Tuning a nanobody against a bacterial DUF2241 domain-containing protein

Target sequence: MAGISDLNVLLAGLRPEPDPIRYGFVTGPAARLDPIAGQALMRFVEAEGVTLILPFDDALAAGLEPIFPCRRITLAIHSSLEAVGFIARVAAVLAAEGIGCNPVAGYFHDHVFVPEDRLGDALAALKALARASGREFD

Starting nanobody sequence: DVQLVESGGGVVQPGGSLRLSCVASGYTISDLVLGWYRQAPGKEREKVAHIYLSGTTGYADSAKGRFTISRDESKNTVYLQMNSLRPEDTAAYYCRAFGVLLLREYWGQGTLVTVSS

A model of the two together, with the target as the first chain:
Amino acid sequence: MAGISDLNVLLAGLRPEPDPIRYGFVTGPAARLDPIAGQALMRFVEAEGVTLILPFDDALAAGLEPIFPCRRITLAIHSSLEAVGFIARVAAVLAAEGIGCNPVAGYFHDHVFVPEDRLGDALAALKALARASGREFD
Amino acid sequence: DVQLVESGGGVVQPGGSLRLSCVASGYTISDLVLGWYRQAPGKEREKVAHIYLSGTTGYADSAKGRFTISRDESKNTVYLQMNSLRPEDTAAYYCRAFGVLLLREYWGQGTLVTVSS
Repeated sequence: MAGISDLNVLLAGLRPEPDPIRYGFVTGPAARLDPIAGQALMRFVEAEGVTLILPFDDALAAGLEPIFPCRRITLAIHSSLEAVGFIARVAAVLAAEGIGCNPVAGYFHDHVFVPEDRLGDALAALKALARASGREFD
Repeated sequence: DVQLVESGGGVVQPGGSLRLSCVASGYTISDLVLGWYRQAPGKEREKVAHIYLSGTTGYADSAKGRFTISRDESKNTVYLQMNSLRPEDTAAYYCRAFGVLLLREYWGQGTLVTVSS
């Protein structure tokens, strides 16, 4: 099933769904991280090493040094990887609230990771974007 | 699109109070990130207070404990209650809105506050 590319449809149908789990970011050599990588939401290779997004407490229990305690918000609408402007609009609204947008593009959905103490502000901003988009167009 | 009209400025003695109002038109303030800024003569414009879409508020250090930002959605209005005013609060005060739909900021024309004995 193909994802949605129409920006107005994406924004009006934006449904932010928070994950109850607290996550964190870790980095290290692949040899250190690969044993736990199957538990990660994201594995990404950088010049400095591998980045994982893991449940914060799982990272601690594994003897890793997680940073940026955060919450995942899934944008539940099925967005096409070819969509133009969707994540840019999401990032701009979060920025207006002083929240950095830390996105991960999944096959079906975009996800954003926000500081755990800003979850309420982030959800309100994304819901306002959806409401305004549905009302405006006309 | 969004128009902002401030009112409530004036001349007041140190220790006094003023309440600034900013009426928005063109959009509901529930879709606007709102704030108050000020600019004293010869200085850069600085943030005084903000109210996020969630209702979460924040203040500059110079305003904490003395100023309160609030909004009334039924009147499409944002307020700045300024108590215990000091001569250094003398400035032009500006209402700012950021519209989430068009990703644009909007400014009012400003209202003057003078704190002098």

The site of interest is a mostly helical surface of the target. It offers small or hydrophobic side chains (A92, V93, A96, A124, A125, A128, L129, A132, F137), acids (E97, D121, E136) and arginines (R89, R131, R135 and, on a loop, R118). Residues are numbered sequentially along each chain, not by an antibody scheme.

Every structure and binding effect described here is computed, and none is measured. Each candidate mutates the working design, the best nanobody so far, and is compared with it. We begin with the starting sequence, which has no reliable modelled placement on the target.

The first candidate is Y52->S/T56->H/L101->F, and its predicted binding deteriorates versus the working design. It trades a ring for a small hydroxyl in CDR2 and adds rings in CDR2 and CDR3. Neither version docks convincingly, so no contacts explain the difference.

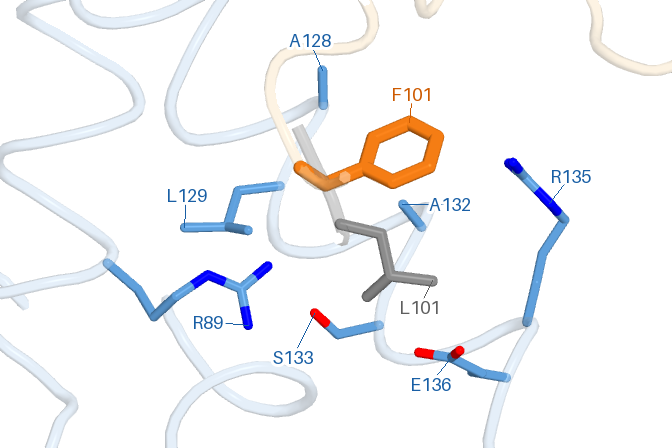
L101->F is shown with target residues including L129, A132 and E136; in close-ups the old side chain is gray, the new one orange and the target's residues blue. The close-ups each come from a single predicted structure, whose polar contacts are dashed; only those that persist from model to model count as bonds in the text.

Y52->N/T56->S/L103->D likely makes the nanobody a looser binder. Two CDR2 side chains shrink, and a CDR3 leucine becomes an acid. The placement stays uncertain, and the starting sequence remains the working design.

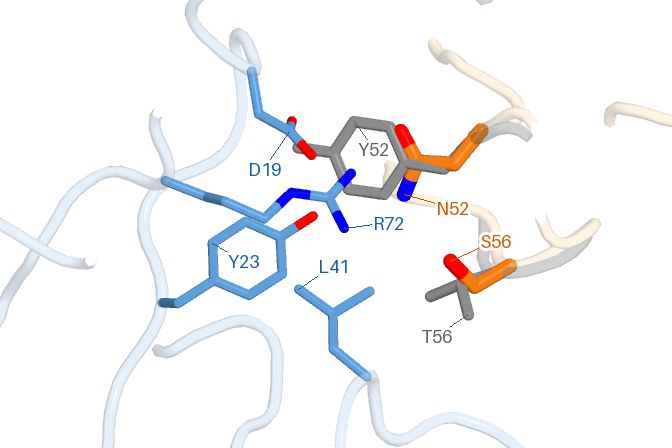
Y52->N/T56->S is shown with target D19, Y23, L41 and R72, with the old binder laid onto the new pose.

The candidate T28->Y/V33->Q/S54->Y gives a predicted loss of affinity. It puts tyrosines into CDR1 and CDR2 and makes the hydrophobic position 33 polar. With three changes and no dependable pose, we cannot tell which matters.

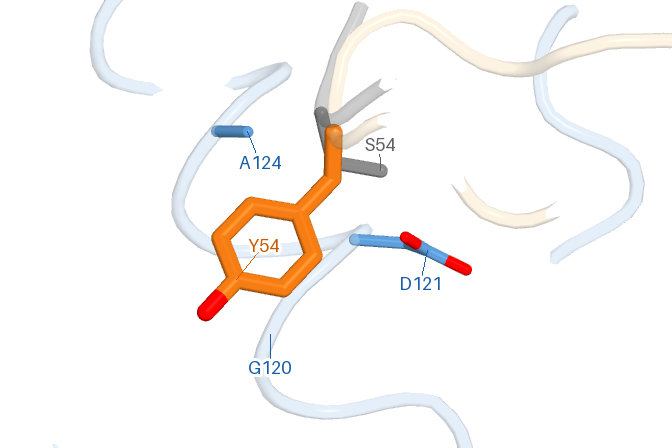
S54->Y is shown with target G120, D121 and A124.

Y27->N/T28->S/L53->T leaves the nanobody a weaker predicted binder. All three side chains, two in CDR1 and one in CDR2, become smaller and more polar. Less nonpolar surface to bury is a possible cause, though no trustworthy contacts support it.

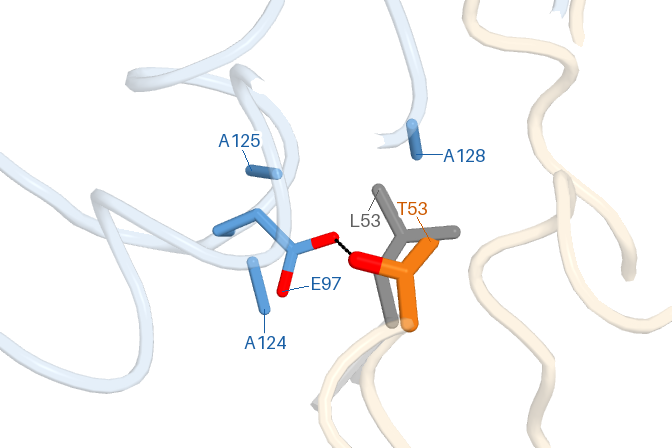
L53->T is shown with target E97, A124, A125 and A128.

With L53->K/S54->T/T56->Y present, the nanobody's hold on the target is expected to loosen. CDR2 gains a positive charge and more bulk, still without a settled position on the target.

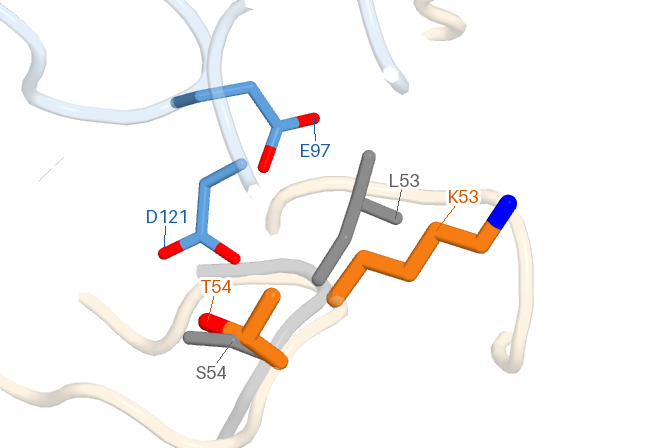
L53->K/S54->T is shown with target E97 and D121, with the old binder laid onto the new pose.

After L102->G/L103->K, the nanobody shows a computed loss in affinity. CDR3 gives up two leucines for a flexible glycine and a charged lysine. A floppier loop generally costs more to order on binding, but the uncertain pose leaves that a guess.

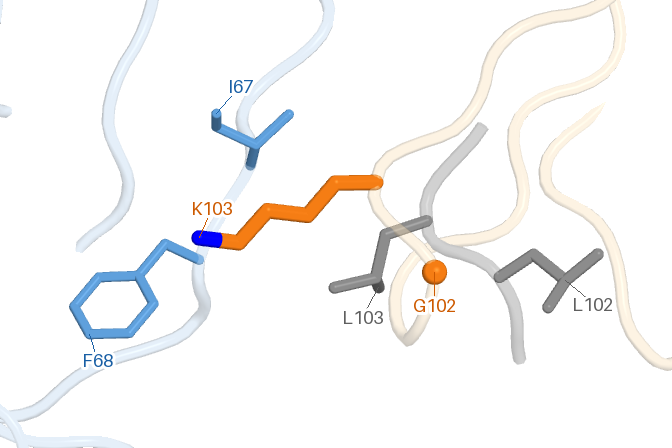
L102->G/L103->K is shown with target I67 and F68, with the old binder laid onto the new pose.

Next comes Y27->K/L102->I, for which modelled binding deteriorates. CDR1 exchanges a ring for a positive charge, while a CDR3 side chain only changes its branching. Again there are no reliable contacts to compare.

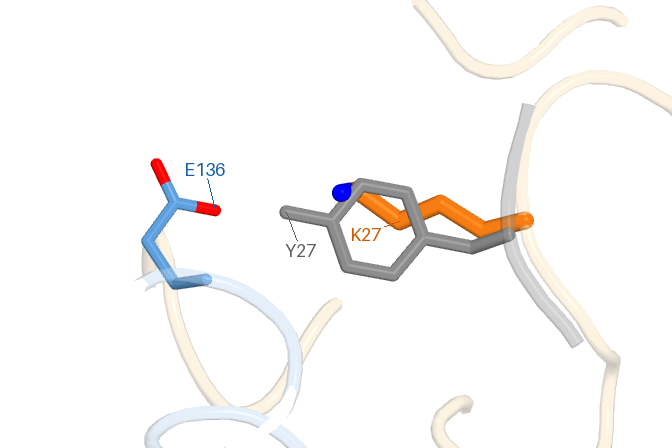
Y27->K is shown with target E136.

D31->Q likely makes a looser binder than the working design. This single mutation removes a negative charge from CDR1 and lengthens the side chain. The aspartate is therefore preferred, although neither structure is certain enough to say why. The starting sequence still stands.

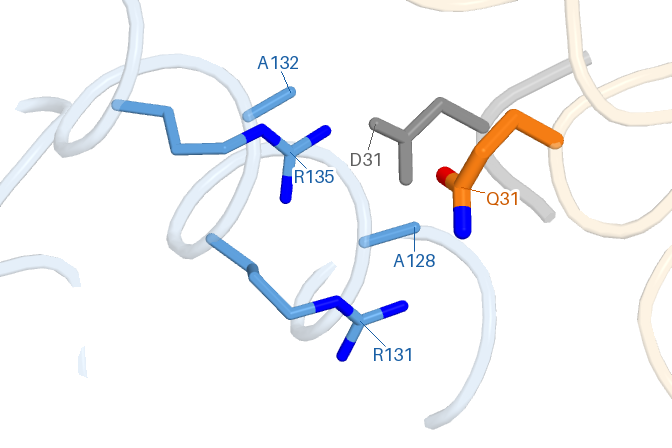
D31->Q is shown with target A128, R131, A132 and R135.

The candidate V33->I/L53->F brings a large predicted gain in affinity. A credible pose now appears. The nanobody's I33, in CDR1, rests against target A96 and E97. Its F53, in CDR2, lies on target A124, A125 and A128 and makes a backbone hydrogen bond to target E97.

Alanines leave a helix face shallow and nonpolar, so larger hydrophobic side chains can plausibly cover it more fully. The two mutations arrive together and share the credit. Both carry forward into the new working design.

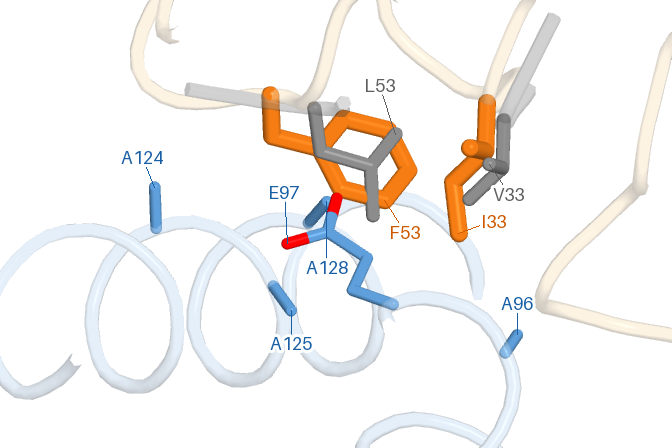
V33->I/L53->F is shown with target A96, E97, A124, A125 and A128.

Y52->K/S54->D leaves the nanobody a much weaker binder in the prediction. In the working design, Y52 leans on target E97 and hydrogen-bonds to its backbone, while S54 hydrogen-bonds to target D121. The candidate loses its defined pose. An aspartate at 54 would face another acid, which suggests repulsion, but losing the tyrosine's contacts could matter too. Neither mutation is kept.

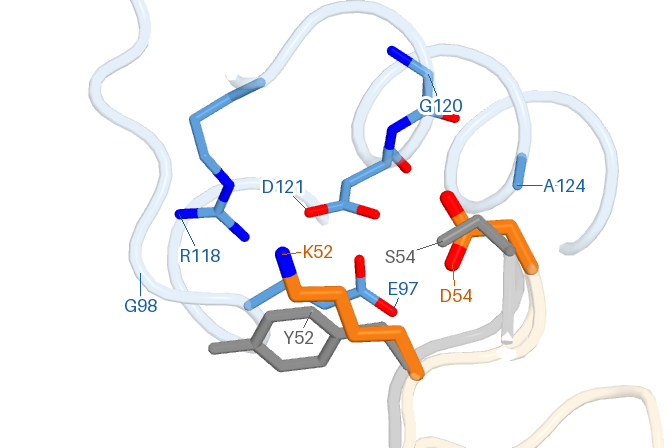
Y52->K/S54->D is shown with target E97, R118 and D121, with the variant laid onto the earlier design's pose.

Provided F98->W is present, the nanobody's hold is predicted to tighten. In CDR3, F98 touches only target A96, whereas W98 spreads over target A92, V93 and A96. The nanobody's V100 also gains contact with target L129. This mutation comes alone, so the gain is its own, probably because the broader ring buries more of the nonpolar helix face. W98 joins the working design.

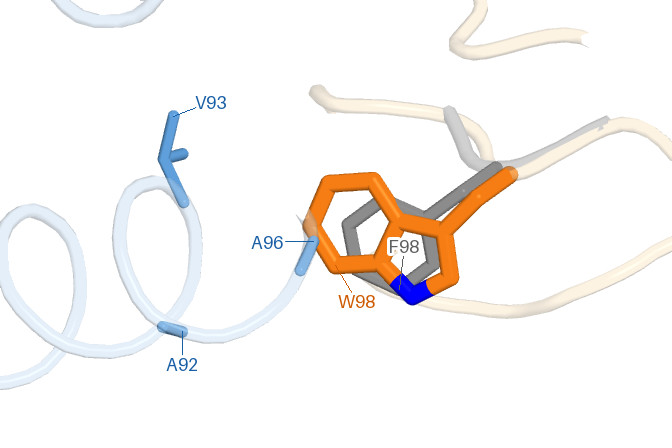
F98->W is shown with target A92, V93 and A96.

After Y27->R/L103->Q, the nanobody shows a large computed loss in affinity. Y27, in CDR1, has no lasting contact to give up, but L103, in CDR3, sits against target R89 and A92. The candidate has no reliable pose. Losing the leucine's packing may contribute in this setting, but the two mutations are not separated, and the working design stays as it is.

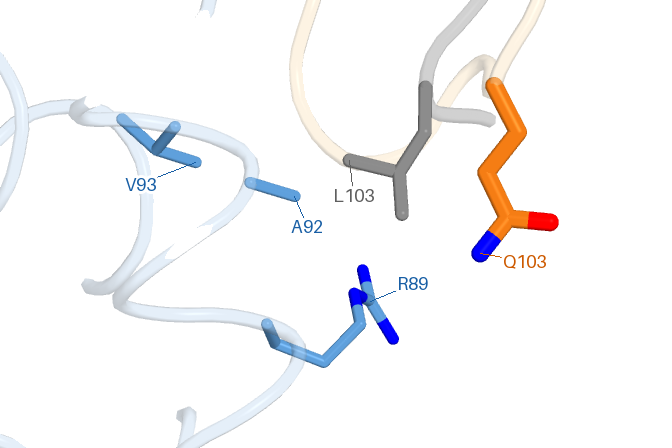
L103->Q is shown with target R89, A92 and V93, with the variant laid onto the earlier design's pose.

Now take Y27->R/Y52->R/L103->Q: predicted binding improves over the working design. R27 forms a salt bridge with target E136, where the tyrosine had no steady partner. R52 gives up the tyrosine's hydrogen bond to the backbone of target E97, still packs on that residue, and adds a salt bridge with target D121, despite lying near the like-charged target R118. Q103 no longer touches target A92, but packs on target R89 and hydrogen-bonds to both its backbone and its side chain.

Elsewhere, the nanobody's F53 gains packing on target E97 and its L101 on target F137, while its T56 stops packing on target D121. This candidate differs from the previous one only by Y52->R, so that mutation turns the result around in this background. Its salt bridge may anchor a pose in which R27 and Q103 can find their partners. All three mutations carry forward.

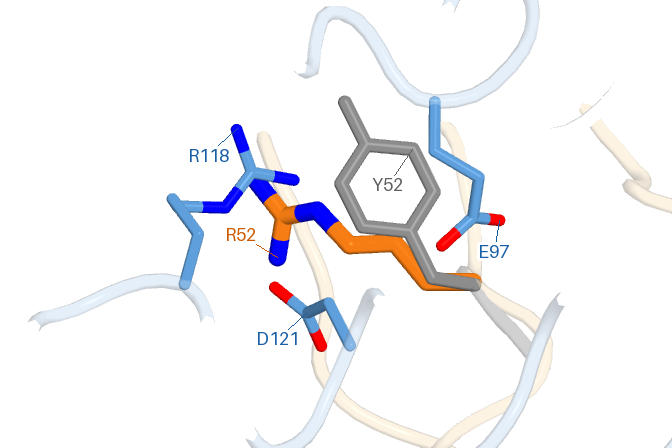
Y52->R is shown with target E97, R118 and D121.

R52->E likely makes the nanobody a far looser binder. The mutation reverses the charge that pairs with target D121 and lies against target E97, and the pose becomes uncertain. Although target R118 is close, the two acids appear to dominate this spot. Positive charge is no guarantee, however, since lysine fared badly here when paired with D54. The working design keeps R52.

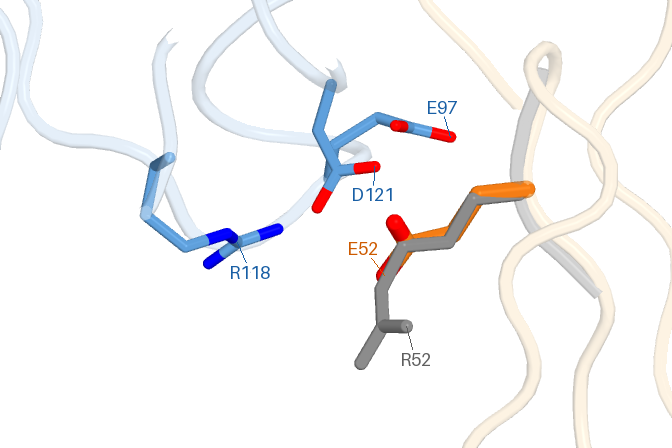
R52->E is shown with target E97, R118 and D121, with the variant laid onto the earlier design's pose.

The candidate R27->I/F53->N gives a large predicted loss of affinity. Isoleucine cannot form the salt bridge with target E136, and asparagine is a small, polar substitute for the ring covering target A124, A125 and A128. No convincing pose remains. Either change could be responsible, and both are dropped.

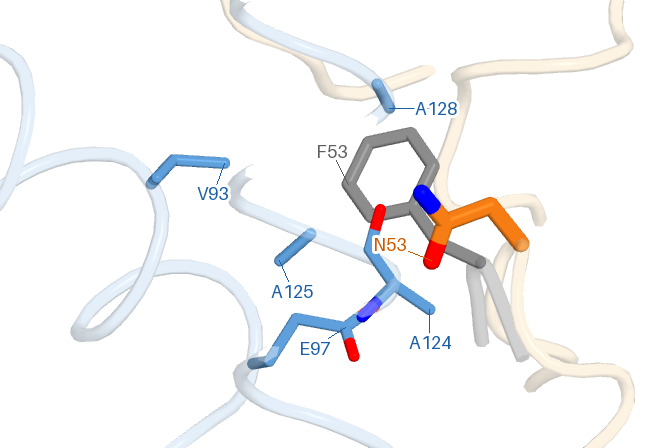
F53->N is shown with target V93, E97, A124, A125 and A128, with the variant laid onto the earlier design's pose.

R27->F/S54->R/W98->Y leaves the nanobody a much weaker modelled binder. It removes the charge facing target E136, replaces the serine bonded to target D121 with a long arginine, and shrinks the ring on target A92, V93 and A96. The placement is again unreliable. Arginine might seem to suit an aspartate, but it could crowd the spot beside the nanobody's R52; the three effects cannot be untangled.

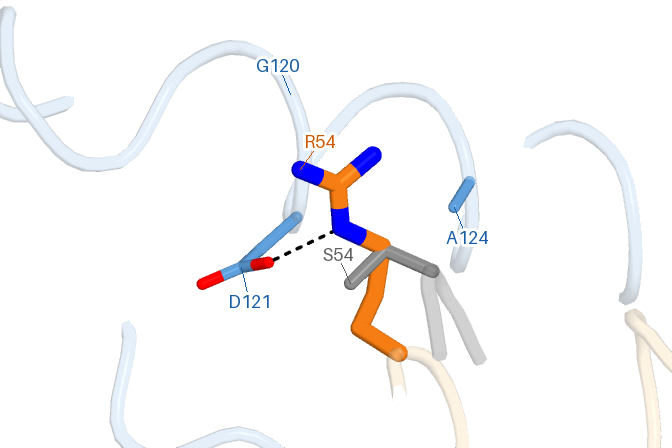
S54->R is shown with target G120, D121 and A124.

The best design overall is thus the one carrying Y27->R/V33->I/Y52->R/L53->F/F98->W/L103->Q. It is predicted to bind far better than the start, with an interface modelled at moderate confidence.

Final nanobody sequence: DVQLVESGGGVVQPGGSLRLSCVASGRTISDLILGWYRQAPGKEREKVAHIRFSGTTGYADSAKGRFTISRDESKNTVYLQMNSLRPEDTAAYYCRAWGVLLQREYWGQGTLVTVSS

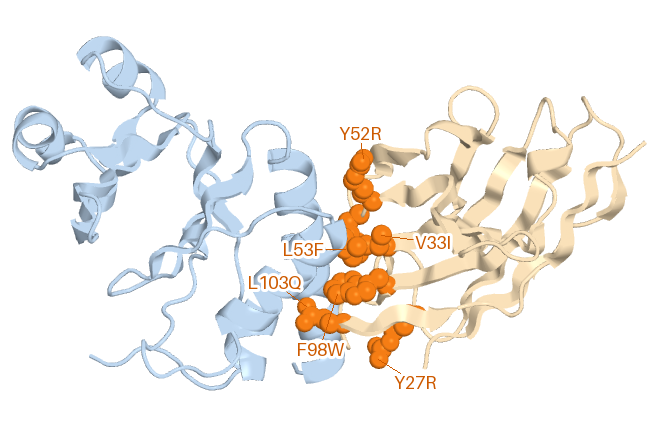
The whole final complex is shown with the target pale blue, the binder pale orange and the side chains that differ from the start as orange spheres.

For this target, the predictions favor broad hydrophobic side chains over the alanine-rich helices. The nanobody's F53 covers target A124, A125 and A128, its W98 covers target A92, V93 and A96, and its I33 meets target A96 and E97. Two unmutated CDR3 residues extend the patch: V100 on target V93, A128 and L129, and L101 on target A132, E136 and F137, with a backbone hydrogen bond to target R89.

Around that patch, the predictions favor matched polar partners. Arginine at 52 pairs with target D121, which also takes hydrogen bonds from the nanobody's small S54 and T56. Aspartate at 31 pairs with target R135, which may explain the earlier preference over glutamine. Arginine at 27 and glutamine at 103 engage target E136 and R89, but they are favored only in company with R52.

The clearest thing to avoid is an acid at 52. Polar replacements at 33 or 53, bulky or charged ones at 54, and nonpolar ones for R27 also look unfavorable, though those warnings rest on candidates that carry several mutations at once.